# Substitutions at the interface of a glyoxalase minibinder

The target is a glyoxalase from Bacteroidota, or possibly one domain of it: MSTVKIPNGHQAVMPYLMLDKAVRFQDFVTQVLDGEVVSTHFQEDEPTLIKHAEVRIGESTIMFCDSRGEWPAQPANLFVYVENADETYAKALESGATSMMEPADQDYGRSCGVTDPCGNVWWITSVI

The starting design is a 70-residue minibinder: GLPVERVGGVVMRYRVSVLTRNRPGPDYPWPAIAIEVNARVVAEELAERFRELFADVPPENLRVEIERLN

The site comprises a target helix running from Val23 to Gln31, a second helix bearing Lys91, Glu94 and Ser95, and strand residue Phe42 with the following loop around Pro47 and Thr48. The binder meets it with two strands, a helix and several loops.

All structures and outcomes here come from prediction, and none from experiment. Each variant is built on, and compared with, the best design so far, called the reference.

## D56Q

D56Q comes out behind the starting design in the prediction. Binder loop residue Asp56 forms a salt bridge with target Arg24, which neutral glutamine cannot reproduce. The variant has no reliably modelled complex, but the lost charge pair is a likely cause.

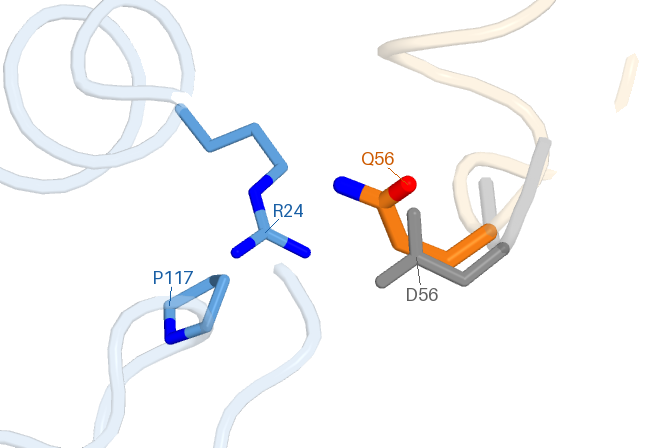
D56Q beside target Arg24 and Pro117, with the old side chain in gray, the new one in orange and target residues in blue. Dashes in these pictures mark polar contacts in a single prediction; the text counts only contacts that most of the models share.

## R49Y

R49Y is predicted to impair binding. Arg49, on the binder helix, rests against target Thr48, whereas the tyrosine variant cannot be placed with confidence. A rigid ring may fit this loop less readily than a flexible chain.

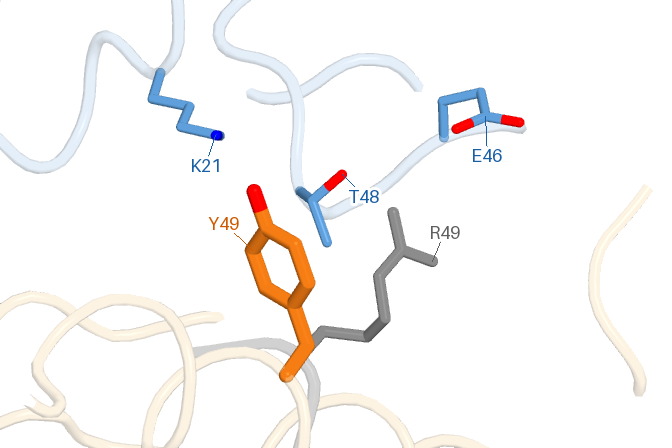
R49Y with target Lys21, Glu46 and Thr48.

## R23H and L46F

Together, R23H and L46F are computed to be unfavorable. Binder loop residue Arg23 only grazes target Lys91 and Glu94, while Leu46 in the binder helix lies against target Pro47 and Thr48. Phenylalanine might crowd that loop, but the new arrangement is uncertain and neither substitution is isolated.

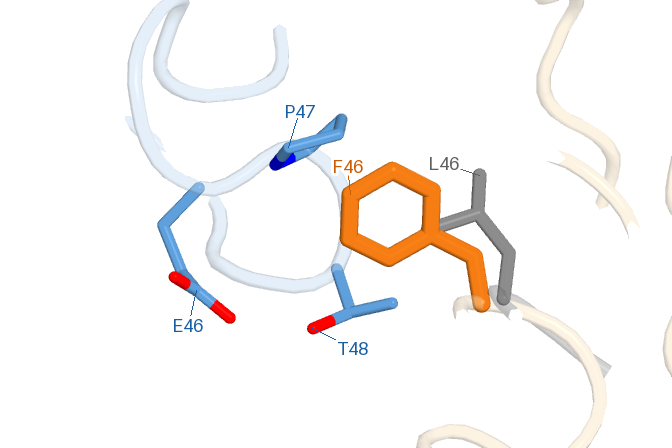
L46F near target Glu46, Pro47 and Thr48.

## P31R

P31R is predicted to improve binding and enters the reference. Pro31, in the binder's second strand, has no persistent target contact. Arginine lies along target Thr30 and Gln31 and hydrogen-bonds to the Thr30 backbone, so its reach plausibly helps. Elsewhere, binder Leu53 gains a backbone hydrogen bond to target Arg24. In exchange, binder Asn22 loses its contacts with target Gln31 and Glu94, and binder Ala32 its backbone bond to target Gln26.

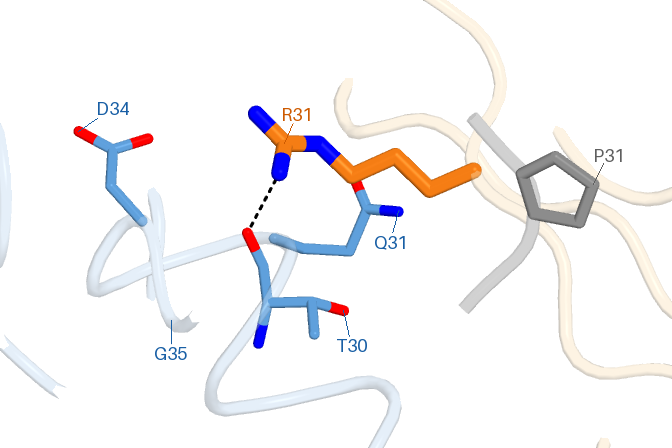
P31R alongside target Thr30, Gln31, Asp34 and Gly35.

## L53Q

With L53Q, the design falls behind the new reference in the prediction. Besides its backbone bond, Leu53 of the binder helix nestles against target Lys21 and Thr48. Glutamine yields no dependable structure; its amide probably suits the nonpolar parts of those side chains less well.

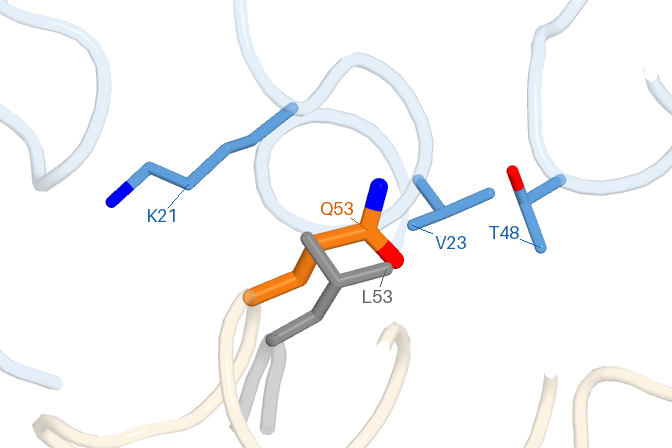
L53Q among target Lys21, Val23 and Thr48.

## L46R and D56L

Combining L46R with D56L is computed to be strongly unfavorable. In the reference, binder Leu46 touches target Pro47 and binder Asp56 pairs with target Arg24. The variant, whose contacts are unresolved, brings a long charged chain to the first position and removes the acid from the second. Either could contribute.

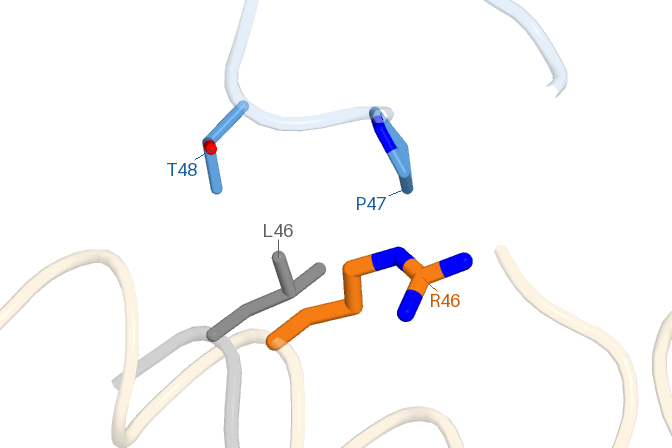
L46R next to target Pro47 and Thr48.

## T20R

T20R leaves predicted binding about the same and is not retained. Thr20, in the binder's first strand, hydrogen-bonds to target Asp27 and Gln31. Arginine keeps the backbone bond to Gln31 but trades the other hydrogen bonds for a salt bridge with Asp27 and a bond to target Ser95. The two polar networks appear roughly equivalent.

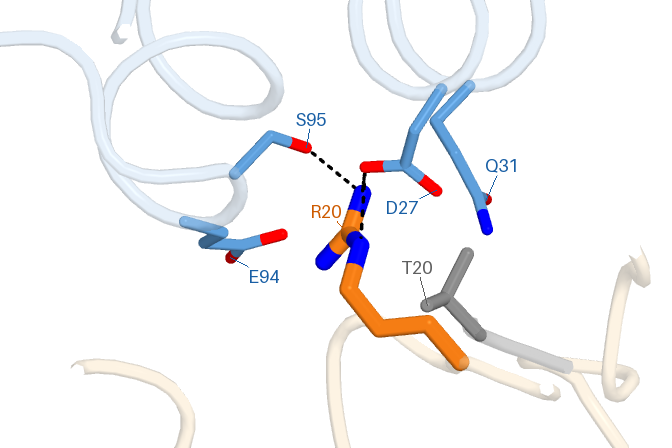
T20R with target Asp27, Gln31, Glu94 and Ser95.

## N22D

N22D is predicted to impair binding severely. Binder loop residue Asn22 hydrogen-bonds to target Ser95, and aspartate, despite its similar shape, gives no trustworthy complex. Repulsion from nearby target Glu94 is a reasonable inference.

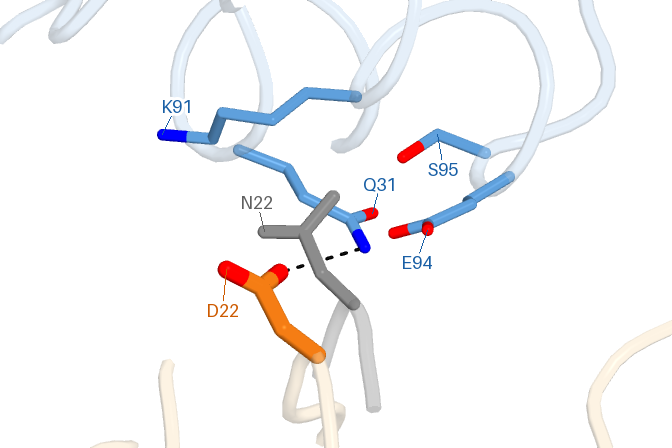
N22D near target Gln31, Lys91, Glu94 and Ser95.

## L2I

In the prediction, L2I comes out behind. Leu2, in the binder's N-terminal loop, sits against target Pro47; isoleucine keeps this contact and adds target Asp45, while binder Leu53 loses touch with target Thr48. These small shifts do not clearly explain the result.

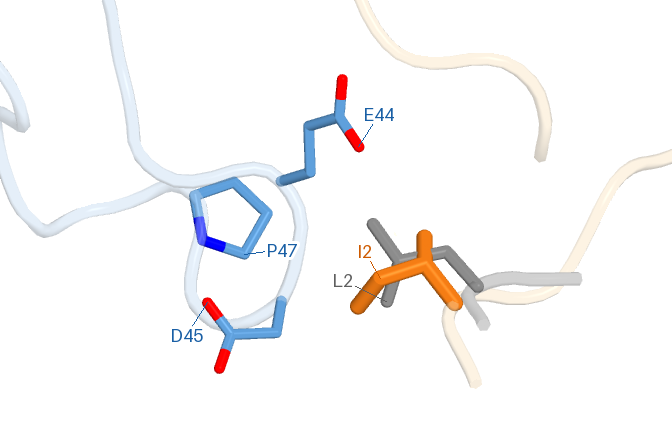
L2I beside target Glu44, Asp45 and Pro47.

## I33Q

I33Q is computed to be unfavorable. From the binder's second strand, Ile33 covers Val23, Gln26 and Asp27 of the target helix. Glutamine leaves the binding mode uncertain, perhaps because it gives up both a hydrophobic surface and the β-branching that favors strands.

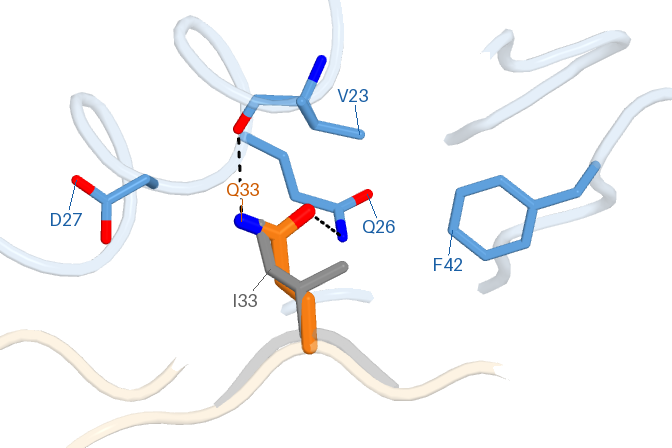
I33Q with target Val23, Gln26, Asp27 and Phe42.

## R23K

R23K comes out about level in the prediction, so arginine stays. In the current reference, binder Arg23 forms a salt bridge with target Glu94. Lysine preserves the bridge and also lies against the glutamate, suggesting that either positive side chain serves.

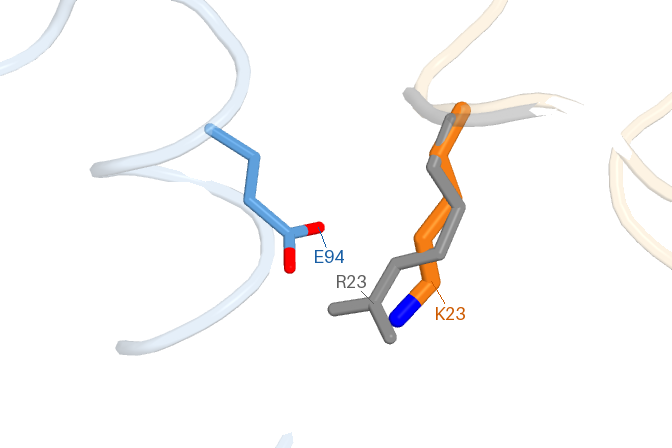
R23K and target Glu94.

## L53E

L53E falls far behind in the prediction. It puts a carboxylate where binder Leu53 meets target Lys21 and Thr48, and no clear placement results. Although lysine offers a possible charge partner, this variant and L53Q together suggest that the position needs nonpolar contact and tolerates a negative charge even less than an amide.

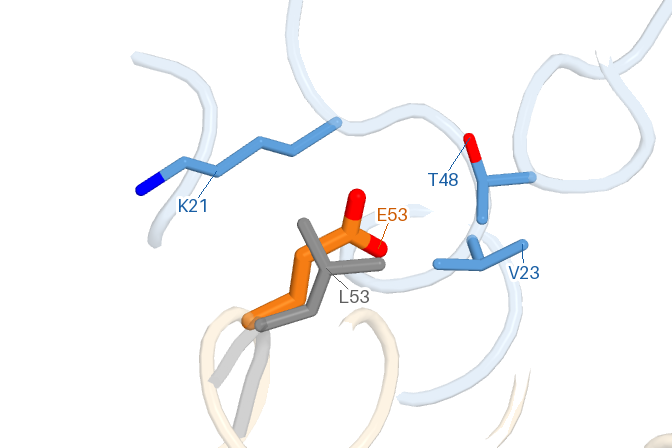
L53E among target Lys21, Val23 and Thr48.

## R21S and F54Y

The pair R21S and F54Y is predicted to impair binding greatly. Binder loop residue Arg21 merely brushes target Gln31, whereas Phe54 of the binder helix presses against target Val23, Arg24 and Asp27. An added hydroxyl may be hard to accommodate there, but the variant's geometry is unreliable and the loss of Arg21 could also matter.

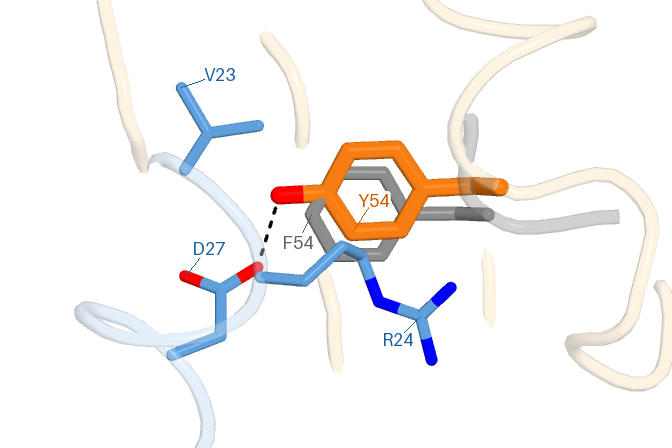
F54Y facing target Val23, Arg24 and Asp27.

## L46A

L46A is computed to be strongly favorable and joins P31R in the reference. Binder Leu46 contacts target Pro47, while alanine scarcely reaches target Thr48. Around it, binder Val37 gains contact with Pro47 and binder Leu2 with target Asp45, although binder Leu53 parts from Thr48. Removing bulk may let the target loop settle against the binder's strand, a reading consistent with the paired variants carrying phenylalanine or arginine here.

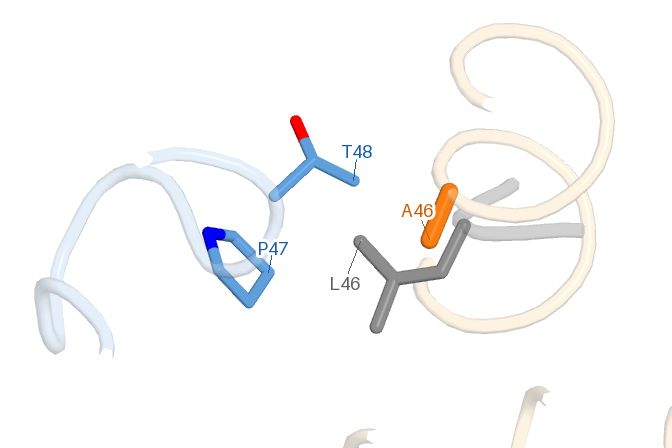
L46A next to target Pro47 and Thr48.

## R31Y and F54D

R31Y with F54D comes out far behind in the prediction. The first removes the binder arginine that bonds to the backbone of target Thr30. The second replaces the ring lying on target Val23, Arg24 and Asp27 with a short acid, which Asp27 could repel. No credible complex emerges, and the two effects cannot be separated.

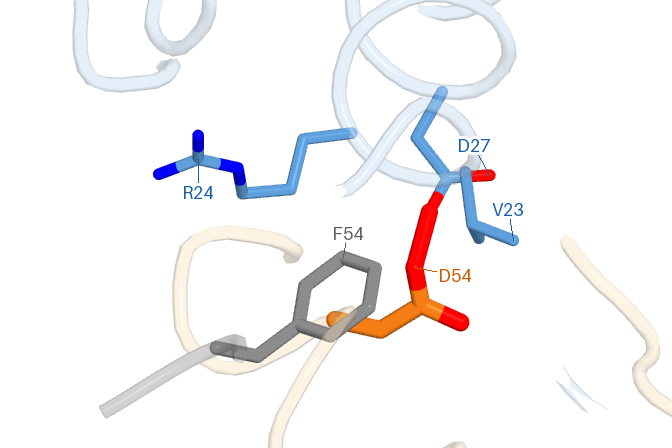
F54D facing target Val23, Arg24 and Asp27.

## N22Q and I35T

N22Q and I35T are jointly predicted to improve binding, and both are kept. Where binder Asn22 bonds only to target Ser95, the longer glutamine also hydrogen-bonds to target Glu94 and the backbone of target Lys91, against which it rests. In the binder's second strand, Thr35 retains isoleucine's contacts with target Phe42 and Pro47 and adds a hydrogen bond to the Pro47 backbone. Binder Ile33 now reaches Phe42, while binder Arg31 loses its bond to target Thr30. Either substitution, or both, could account for the gain.

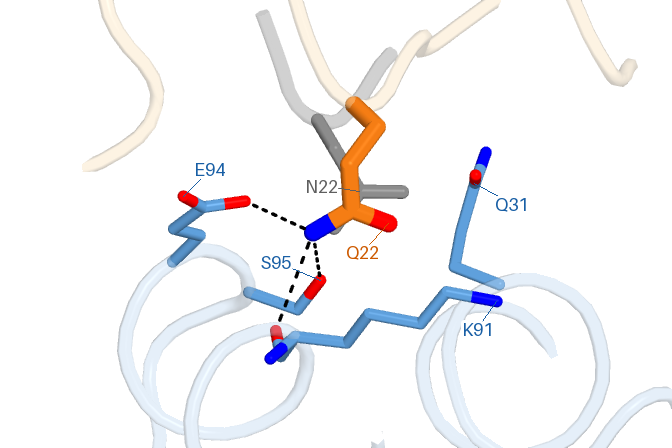
N22Q near target Gln31, Lys91, Glu94 and Ser95.

## The final design and the target's preferences

The best design carries N22Q, P31R, I35T and L46A. Its interface is confidently modelled, and it comes out far ahead of the start in the prediction.

Final sequence: GLPVERVGGVVMRYRVSVLTRQRPGPDYPWRAIATEVNARVVAEEAAERFRELFADVPPENLRVEIERLN

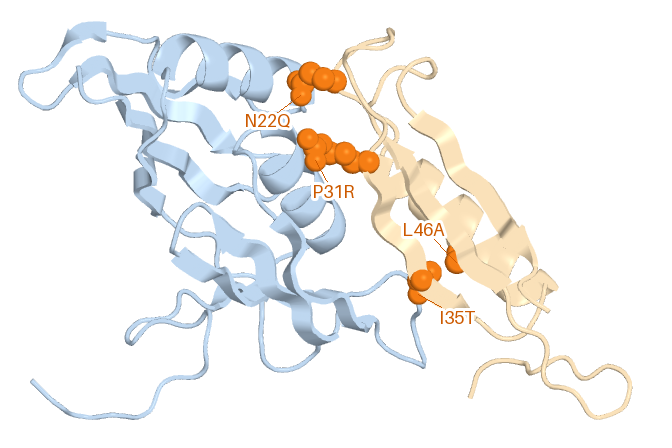
The final complex, with the target in pale blue, the binder in pale orange and side chains that differ from the start as orange spheres.

The predictions favor a hydrophobic center, with binder Ile33, Leu53 and Phe54 covering the target from Lys21 to Asp27. Around it, they favor complementary polar groups on the binder: an acid at 56 for target Arg24, arginine or lysine at 23 for target Glu94, threonine or arginine at 20 for target Asp27, and arginine at 31 along target Thr30 and Gln31.

At the target's Pro47 loop, they favor a small residue at binder position 46, with binder Leu2, Thr35, Val37, Arg49 and Phe50 supplying the contacts. Thr35 is supported only in combination with Gln22, the neutral amide that reaches the second target helix.

The binder substitutions to avoid are acids at 22 or 53, glutamine at 33, 53 or 56, tyrosine at 49 and isoleucine at 2. Larger residues at 46 and polar replacements for Phe54 also look unfavorable in the predictions, though that evidence comes from paired substitutions.